The target is a GST C-terminal domain-containing protein from Alphaproteobacteria.

Target sequence: MLPADARLRARARETSRFHDTRLEPLLRGCFAHVAPATRDLEIVSANLSLLEKRLGQLALMVAPSPLLFGDQLTITDCGFVPSFALMKTLSGVFDFDLKMPQKLADYESALTAHPSVAAHNTAYYAALEAWVASKFA

Starting binder sequence: FEEELRAFARELRKMFGDEEIEPAYFLYYLAKFIVLFSLFKSNSDLSDEEIYEVVFEILKEEIQEMMEEKRQ

The two are predicted to dock like this:
């Protein structure tokens, strides 16, 4: 019991740290480039290509079933909610074909369908689209 | 719930300070707050005020670290 719980908690912390330090900064690094006037496509392409590589690494670390740690939403899942939305929005802005391992694409689908996420996710996507539009003025 | 979201938005703006910050940073933490709040609301008997305190503590250090990195 305790070793299994401790191992699960360690995996949750490891996954959260990977998201927070290896994935999310690459998305943040693209924010200044959304406006055409300040866009450097070499930096964007480098960030999104590295993001693809790190998604491949994440796929080796996790086994969603259907969420990261089973059927129940956990704190670890919550950071991926806005990050997946940003991945989709920014890939569209930059016309970048962001390749997602199937395991993670299935996880994203399950996460966005979860009642606690779905209730609010449409508003977040709308806000992101409004933000993008404001940069093209 | 709306009171807690407004309180978080005010605290987030305070942590951003007078810096010109891309709205996408603000939107990211609002979205994360909302999902975390919904998680605790569904999985505990905590009051909205108690949930706010827990979620704010989770996010506060993360936001402060992000703001410090931007200033560097």
């Amino acid at each position: 019991m305790l070793p299994a719980d401790a191992r699960l908690r360690a995996r949750a912390r490891e996954t959260s740290r990977f998201h927070d330090t290896r994935l999310e900064p690459l998305l943040r690094g693209c924010f200044a480039h959304v406006a055409p006037a300040t866009r450097d496509l070499e930096i964007v392409s480098a960030n999104l290509s590295l993001l693809e590589k790190r998604l491949g690494q994440l796929a080796l670390m996790v086994a969603p079933s259907p969420l990261l740690f089973g059927d129940q939403l956990t704190i670890t899942d919550c950071g991926f909610v806005p990050s997946f939305a940003l991945m989709k929005t920014l890939s569209g802005v930059f016309d970048f074909d962001l390749k997602m391992p199937q395991k993670l694409a299935d996880y994203e689908s399950a996460l966005t369908a979860h009642p606690s996420v779905a209730a609010h996710n449409t508003a977040y996507y709308a806000a992101l689209e409004a933000w993008v539009a404001s940069k093209f003025a | 719930f709306e009171e807690e979201l407004r309180a978080f938005a005010r605290e987030l703006r305070k942590m951003f300070g007078d810096e010109e910050i891309e709205p996408a940073y603000f939107l990211y933490y609002l979205a994360k707050f909302i999902v975390l709040f919904s998680l605790f609301k569904s999985n505990s008997d905590l009051s909205d005020e108690e949930i706010y305190e827990v979620v704010f503590e989770i996010l506060k250090e993360e936001i402060q670290e992000m703001m410090e990195e931007k200033r560097q």

Every structure and outcome here is a computed prediction, not an experimental measurement.

## Trial 1

The starting binder, our first template, takes phenylalanine in place of Tyr28 and aspartate in place of Leu39. Tyr28 touches target Glu24 and Pro82; Leu39 touches target Leu73, Thr74, Ile75 and Cys78. Is the variant a stronger binder or a weaker one?

Weaker, by prediction. Phe28 keeps both contacts, while Asp39 retains only Leu73 and adds a hydrogen bond to target Ser116. A charge probably suits this greasy patch poorly, though neither swap is tested alone.

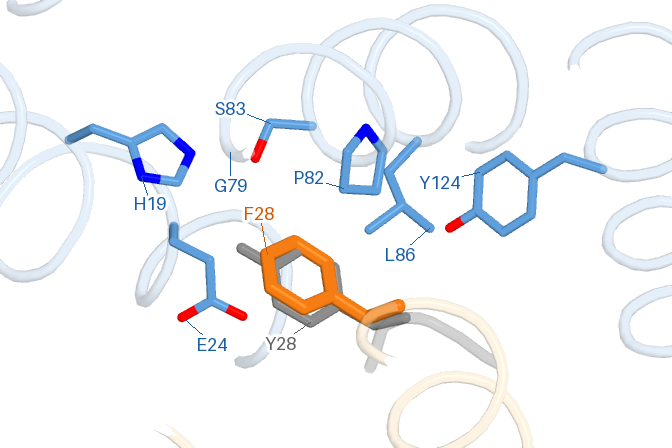
Phenylalanine (orange) in place of binder Tyr28 (gray), with target residues in blue, including Glu24 and Pro82. These views use one predicted model apiece and draw its polar contacts as dashes; the description keeps to bonds found in a majority of the models.

## Trial 2

Binder Tyr25 rests against target Arg28 and Phe31. With serine in its place, would the complex be more or less stable?

Far less stable, the model predicts. No reliable binding position emerges, so contacts cannot explain the loss on this template.

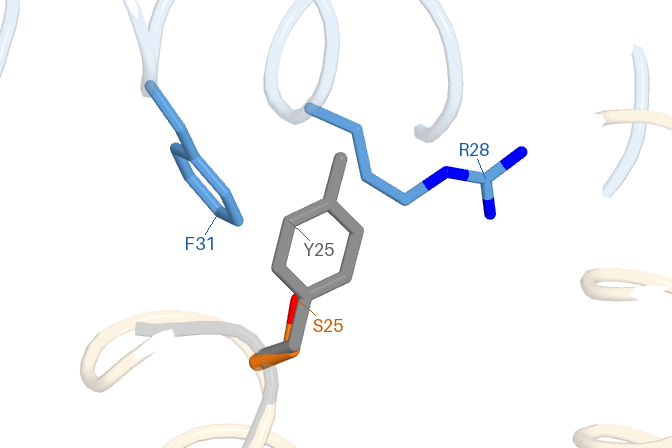
Serine in place of Tyr25, overlaid on the template's pose beside target Arg28 and Phe31.

## Trial 3

The binder takes phenylalanine in place of Tyr25, which touches target Arg28 and Phe31, and glutamine in place of Leu39, on the target's Leu73 patch. Is binding enhanced?

No, predicted binding is greatly diminished, and the binder's placement is uncertain. Polar glutamine may fit the patch badly, but losing tyrosine's hydroxyl could also matter.

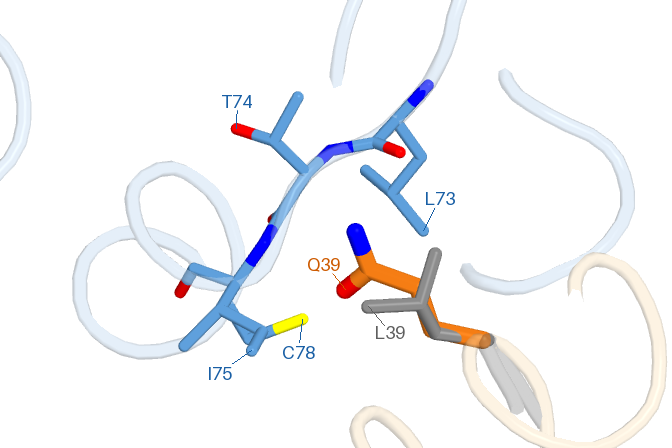
Glutamine in place of Leu39, overlaid on the template's pose beside target Leu73, Thr74, Ile75 and Cys78.

## Trial 4

Binder Leu27 touches target Ala127, and Tyr28 touches target Glu24 and Pro82. Do valine in place of Leu27 and serine in place of Tyr28 damage binding?

They do; predicted binding suffers badly. The binder sits differently, and neither new residue keeps a steady target contact. Smaller side chains likely leave too little to pack.

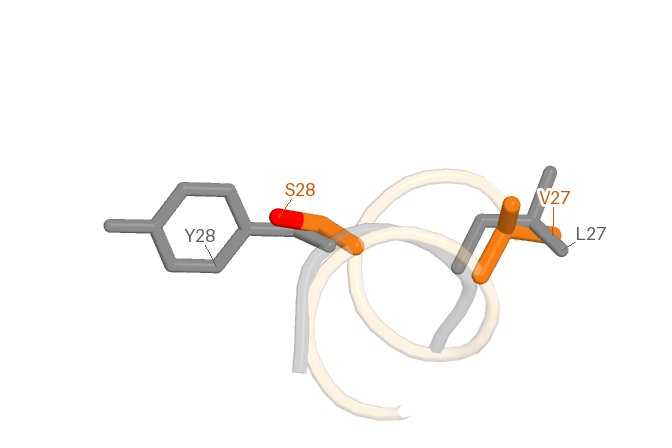
Valine in place of Leu27 and serine in place of Tyr28, with the template overlaid on the new pose.

## Trial 5

Binder Glu22 hydrogen-bonds to target Trp131 and forms a salt bridge with target Lys135; Leu39 covers the target's Leu73 patch. Do tryptophan in place of Glu22 and alanine in place of Leu39 make a stronger binder or a weaker one?

A much weaker one, as modelled, with no dependable placement. Losing either the charge pair or leucine's bulk could be responsible.

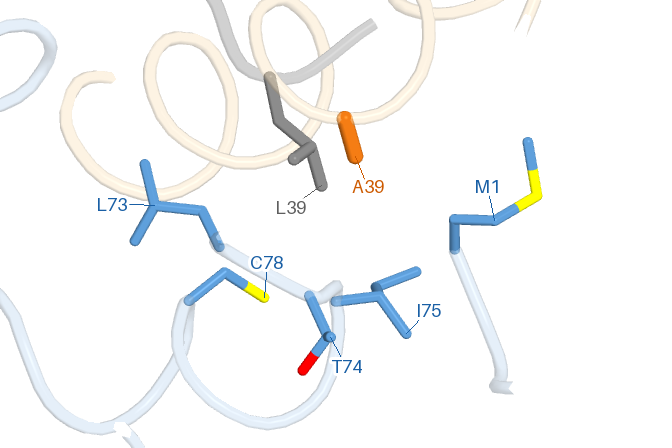
Alanine in place of Leu39, near target Leu73, Ile75 and Cys78.

## Trial 6

Binder Val35 lies against target Cys78 and Val81. With leucine in its place, would the complex be more or less stable?

More stable, by prediction, and this becomes the template. Leu35 keeps both contacts and also reaches target Val117 and His120. The longer nonpolar side chain apparently fills space that valine leaves open.

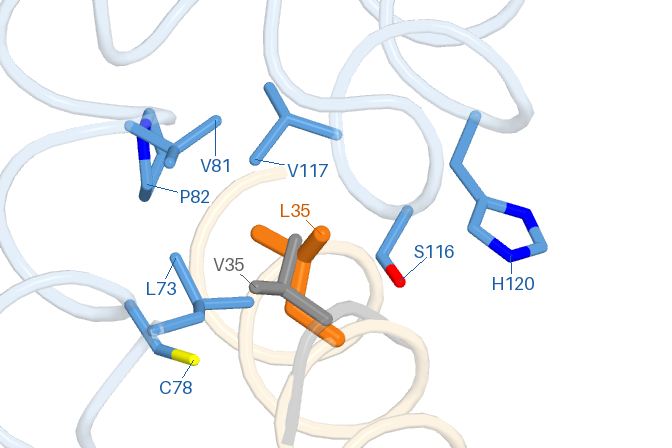
Leucine in place of Val35, among target Cys78, Val81, Val117 and His120.

## Trial 7

Binder Leu35 occupies the target's Val81 pocket, and Leu39 touches target Leu73, Thr74 and Ile75. Does arginine in place of each enhance binding?

No, computed binding drops sharply, and no clear arrangement emerges. Two long, charged side chains are probably costly to bury against these largely nonpolar surfaces.

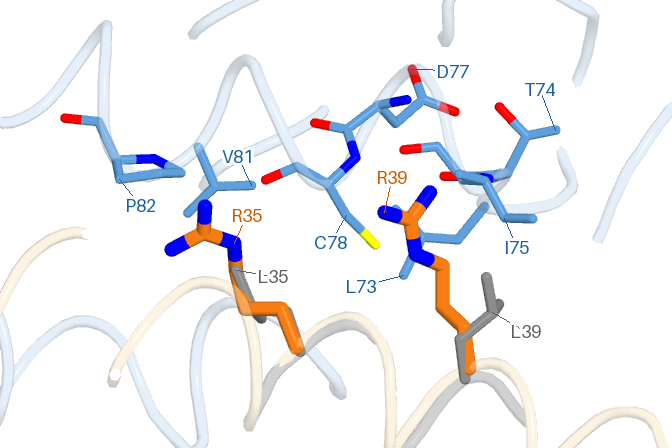
Arginines in place of Leu35 and Leu39, overlaid on the template's pose near target Leu73, Cys78 and Val81.

## Trial 8

Binder Leu27 touches target Ala127, while Glu62 sits near the like-charged target Asp20. Do valine in place of Leu27 and tyrosine in place of Glu62 damage binding?

They do, severely, in the prediction. Val27 touches target Tyr124 and Ala127, and Tyr62 meets target Asp20 and hydrogen-bonds to target Glu24. Leu35 loses target Val117, but the contacts do not readily explain so large a drop.

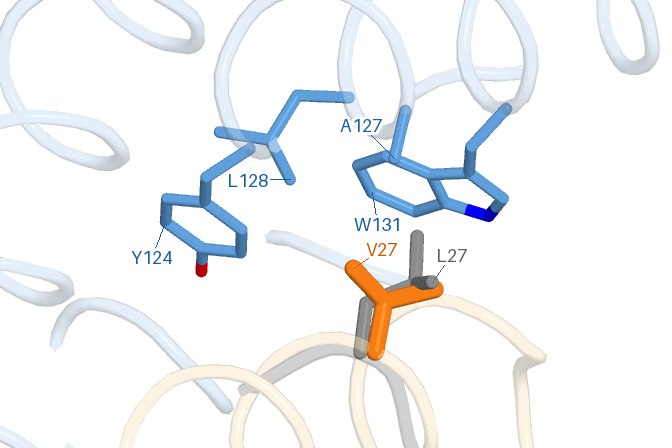
Valine in place of Leu27, near target Tyr124 and Ala127.

## Trial 9

The binder takes arginine in place of Ala31, which faces target Tyr124, and glutamine in place of Leu35, in the target's Val81 pocket. Is it stronger or weaker?

Far weaker, according to the model, which cannot place it reliably. Arginine may crowd a tight spot, and glutamine may bury an unpaired polar group.

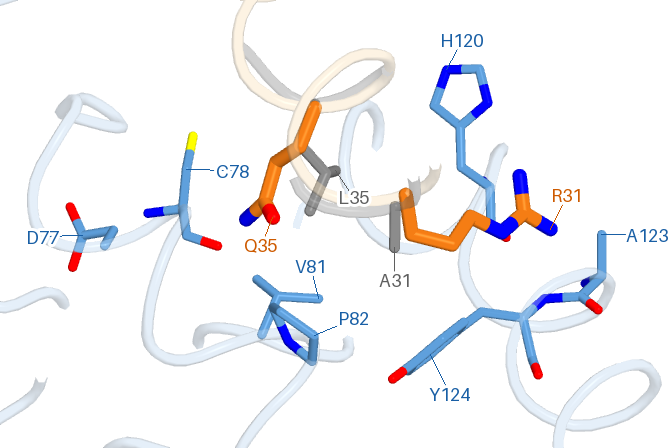
Arginine in place of Ala31 and glutamine in place of Leu35, overlaid on the template's pose near target Val81, His120 and Tyr124.

## Trial 10

Binder Phe40 touches target Met1 and Ile75. With tyrosine in its place, would the complex be more or less stable?

About equally stable, as computed, so the template keeps Phe40. Tyr40 makes the same contacts, suggesting that its hydroxyl adds little.

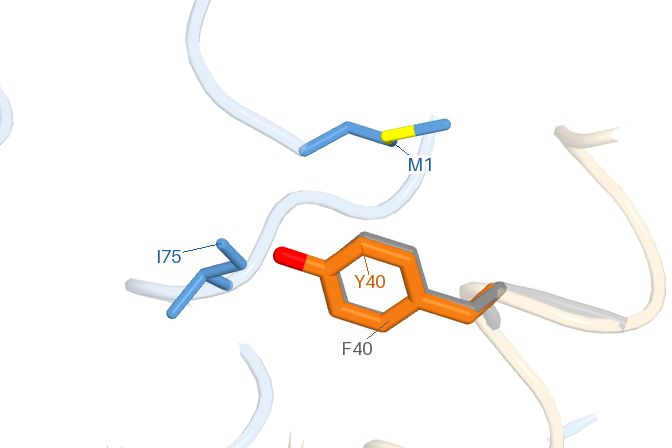
Tyrosine in place of Phe40, beside target Met1 and Ile75.

## Trial 11

Binder Ala24 nestles against target Phe31 and Trp131, and Met66 against target Arg28. Is binding enhanced by glycine in place of Ala24 and tyrosine in place of Met66?

No, predicted binding is much diminished. Tyr66 still meets Arg28, but Gly24 only grazes the two rings, and binder Glu22 loses its hydrogen bond to Trp131. Glycine may cost both packing and helix stability, though its effect is not isolated.

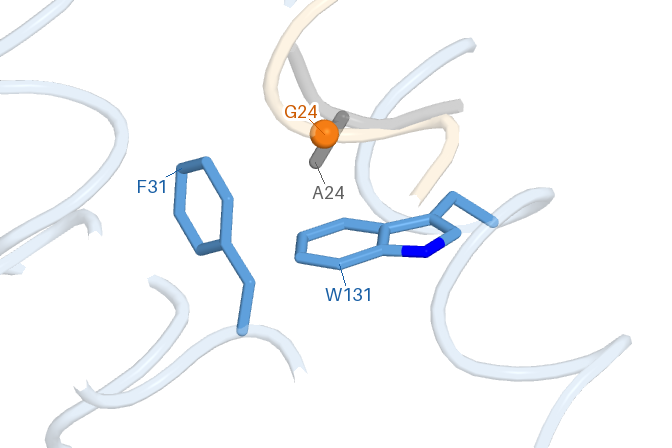
Glycine in place of Ala24, beside target Phe31 and Trp131.

## Trial 12

Binder Glu22 engages target Phe31, Trp131 and Lys135; Leu39 covers the target's Leu73 patch. Do tyrosine in place of Glu22 and tryptophan in place of Leu39 damage binding?

They do; modelled binding suffers greatly, leaving the arrangement uncertain. Tyrosine cannot keep the salt bridge, and tryptophan may be too bulky.

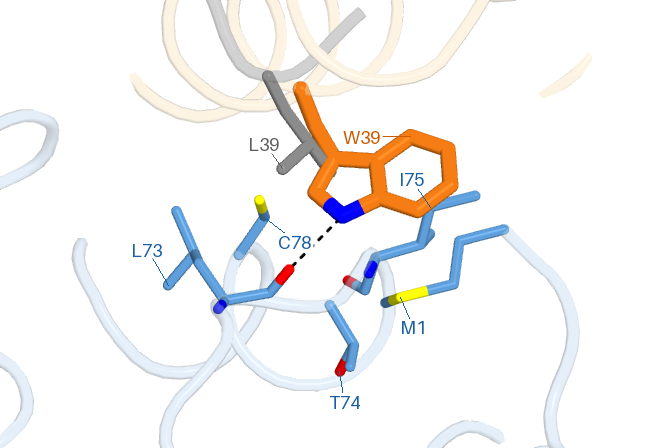
Tryptophan in place of Leu39, near target Leu73, Thr74 and Ile75.

## Trial 13

The binder takes glutamine in place of Lys32, which touches target Gly79, and glutamate in place of Leu39, on the target's Leu73 patch. Is it stronger or weaker?

Much weaker, by prediction, with no trustworthy placement. Charge on the patch is a plausible cause, but losing lysine may contribute.

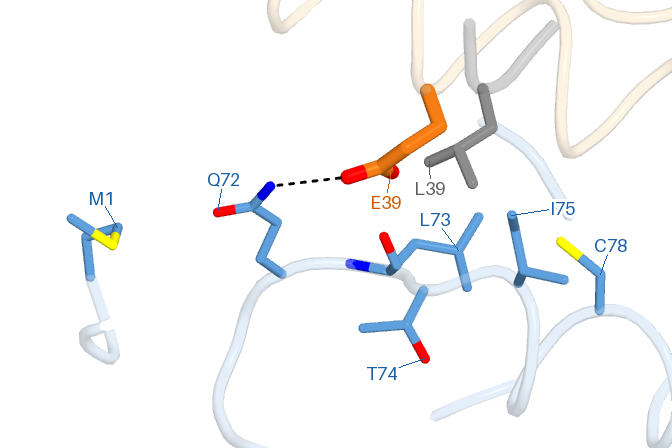
Glutamate in place of Leu39, near target Leu73, Thr74 and Ile75.

## Trial 14

Binder Phe26 has no lasting target contact, and Glu69 forms a salt bridge with target Arg28. With alanine in place of Phe26 and aspartate in place of Glu69, would the complex be more or less stable?

More stable, the model predicts, and both swaps join the template. Ala26 likewise makes no lasting contact and Asp69 keeps the bridge, so the contacts leave the gain unexplained.

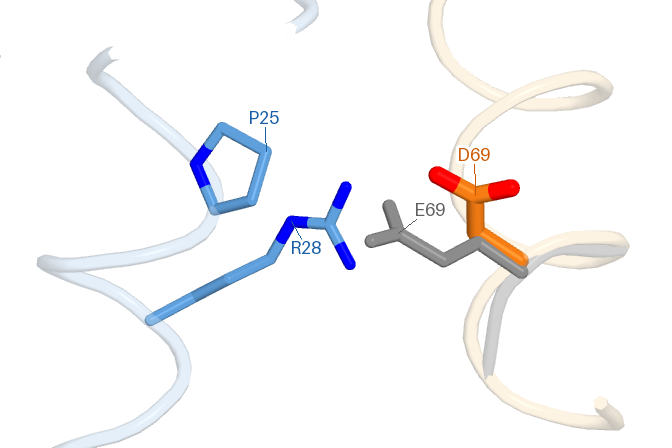
Aspartate in place of Glu69, near target Pro25 and Arg28.

## Trial 15

Binder Tyr25 touches target Arg28 and Phe31; Leu39 touches target Leu73, Thr74 and Ile75. Is binding enhanced by isoleucine in place of Tyr25 and glutamate in place of Leu39?

No, predicted binding is diminished. Ile25 keeps both partners, while Glu39 retains only Leu73 and hydrogen-bonds to target Ser116. Binder Asp69 also loses its salt bridge. The new contacts probably cannot repay these losses.

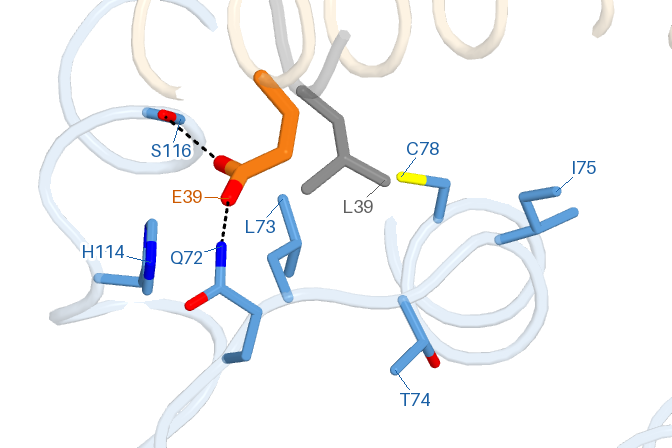
Glutamate in place of Leu39, near target Leu73 and Ser116.

## Trial 16

Binder Tyr25 leans on target Arg28 and Phe31, while Met67 has no consistent target contact. Do serine in place of Tyr25 and leucine in place of Met67 damage binding?

They don't; predicted binding improves, and both join the template. Ser25 only brushes those two residues and Leu67 finds no steady partner, so contacts do not explain the gain. Since serine fares badly in trial 2, its effect seems to depend on Leu67, the swaps adopted since, or both.

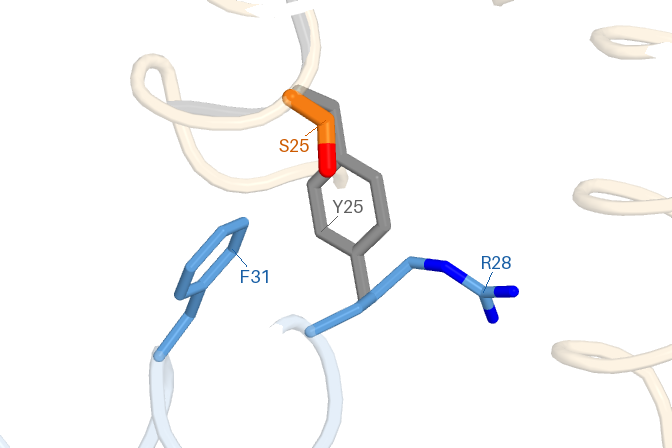
Serine in place of Tyr25, beside target Arg28 and Phe31.

## Trial 17

The binder takes alanine in place of Ile21, a loop residue without steady target contact, and glutamate in place of Leu36, which touches target Ile75 and Cys78. Is it stronger or weaker?

Weaker, as computed. Glu36 keeps both contacts, but binder Lys32 loses a salt bridge to target Asp20. Charge against nonpolar neighbors is a likely cost, though Ala21 may share the blame.

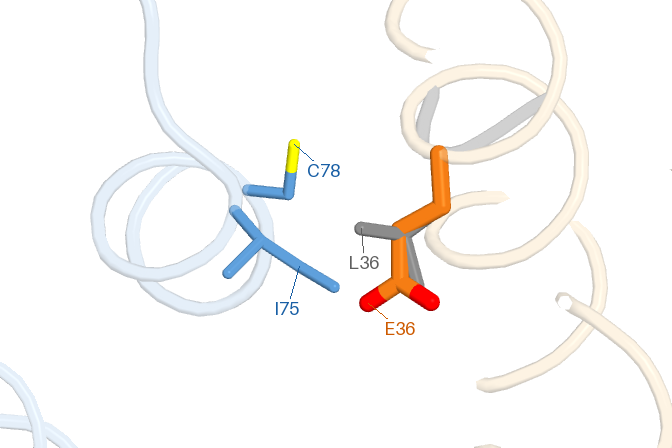
Glutamate in place of Leu36, beside target Ile75 and Cys78.

## What the predictions favor

The best design comes from trial 16 and is predicted to bind far better than the start, with a confidently modelled interface. It carries Ser25, Ala26, Leu35, Leu67 and Asp69.

Final binder sequence: FEEELRAFARELRKMFGDEEIEPASALYYLAKFILLFSLFKSNSDLSDEEIYEVVFEILKEEIQEMLEDKRQ

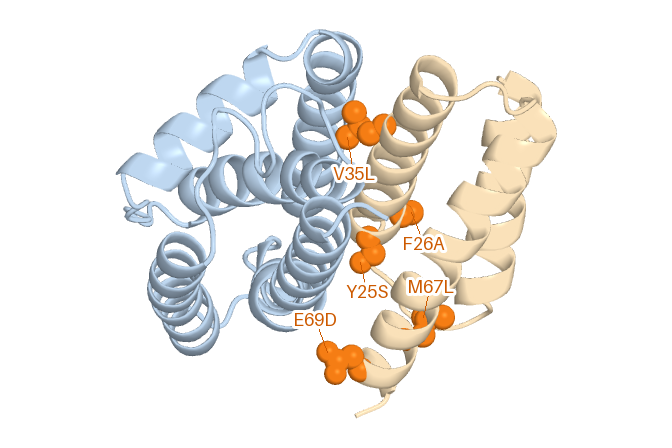
The final complex, with the target pale blue, the binder pale orange and side chains changed from the start as orange spheres.

The predictions favor a largely nonpolar face on the binder's second helix. Leucine at 35, the only gain traced to a single swap, fills the target's Val81 pocket, while leucines at 36 and 39 cover the surface around target Ile75. Position 40 accepts phenylalanine or tyrosine.

Paired swaps suggest, less firmly, keeping small alanines at 24 and 31, leucine at 27, an aromatic ring at 28, and Glu22 and Lys32 opposite target Lys135 and Asp20. The best choice at 25 appears to depend on the rest of the binder.

The predictions disfavor charged or polar side chains at 35, 36 and 39, and much smaller or bulkier ones at 39, although each of these is tried only alongside another swap.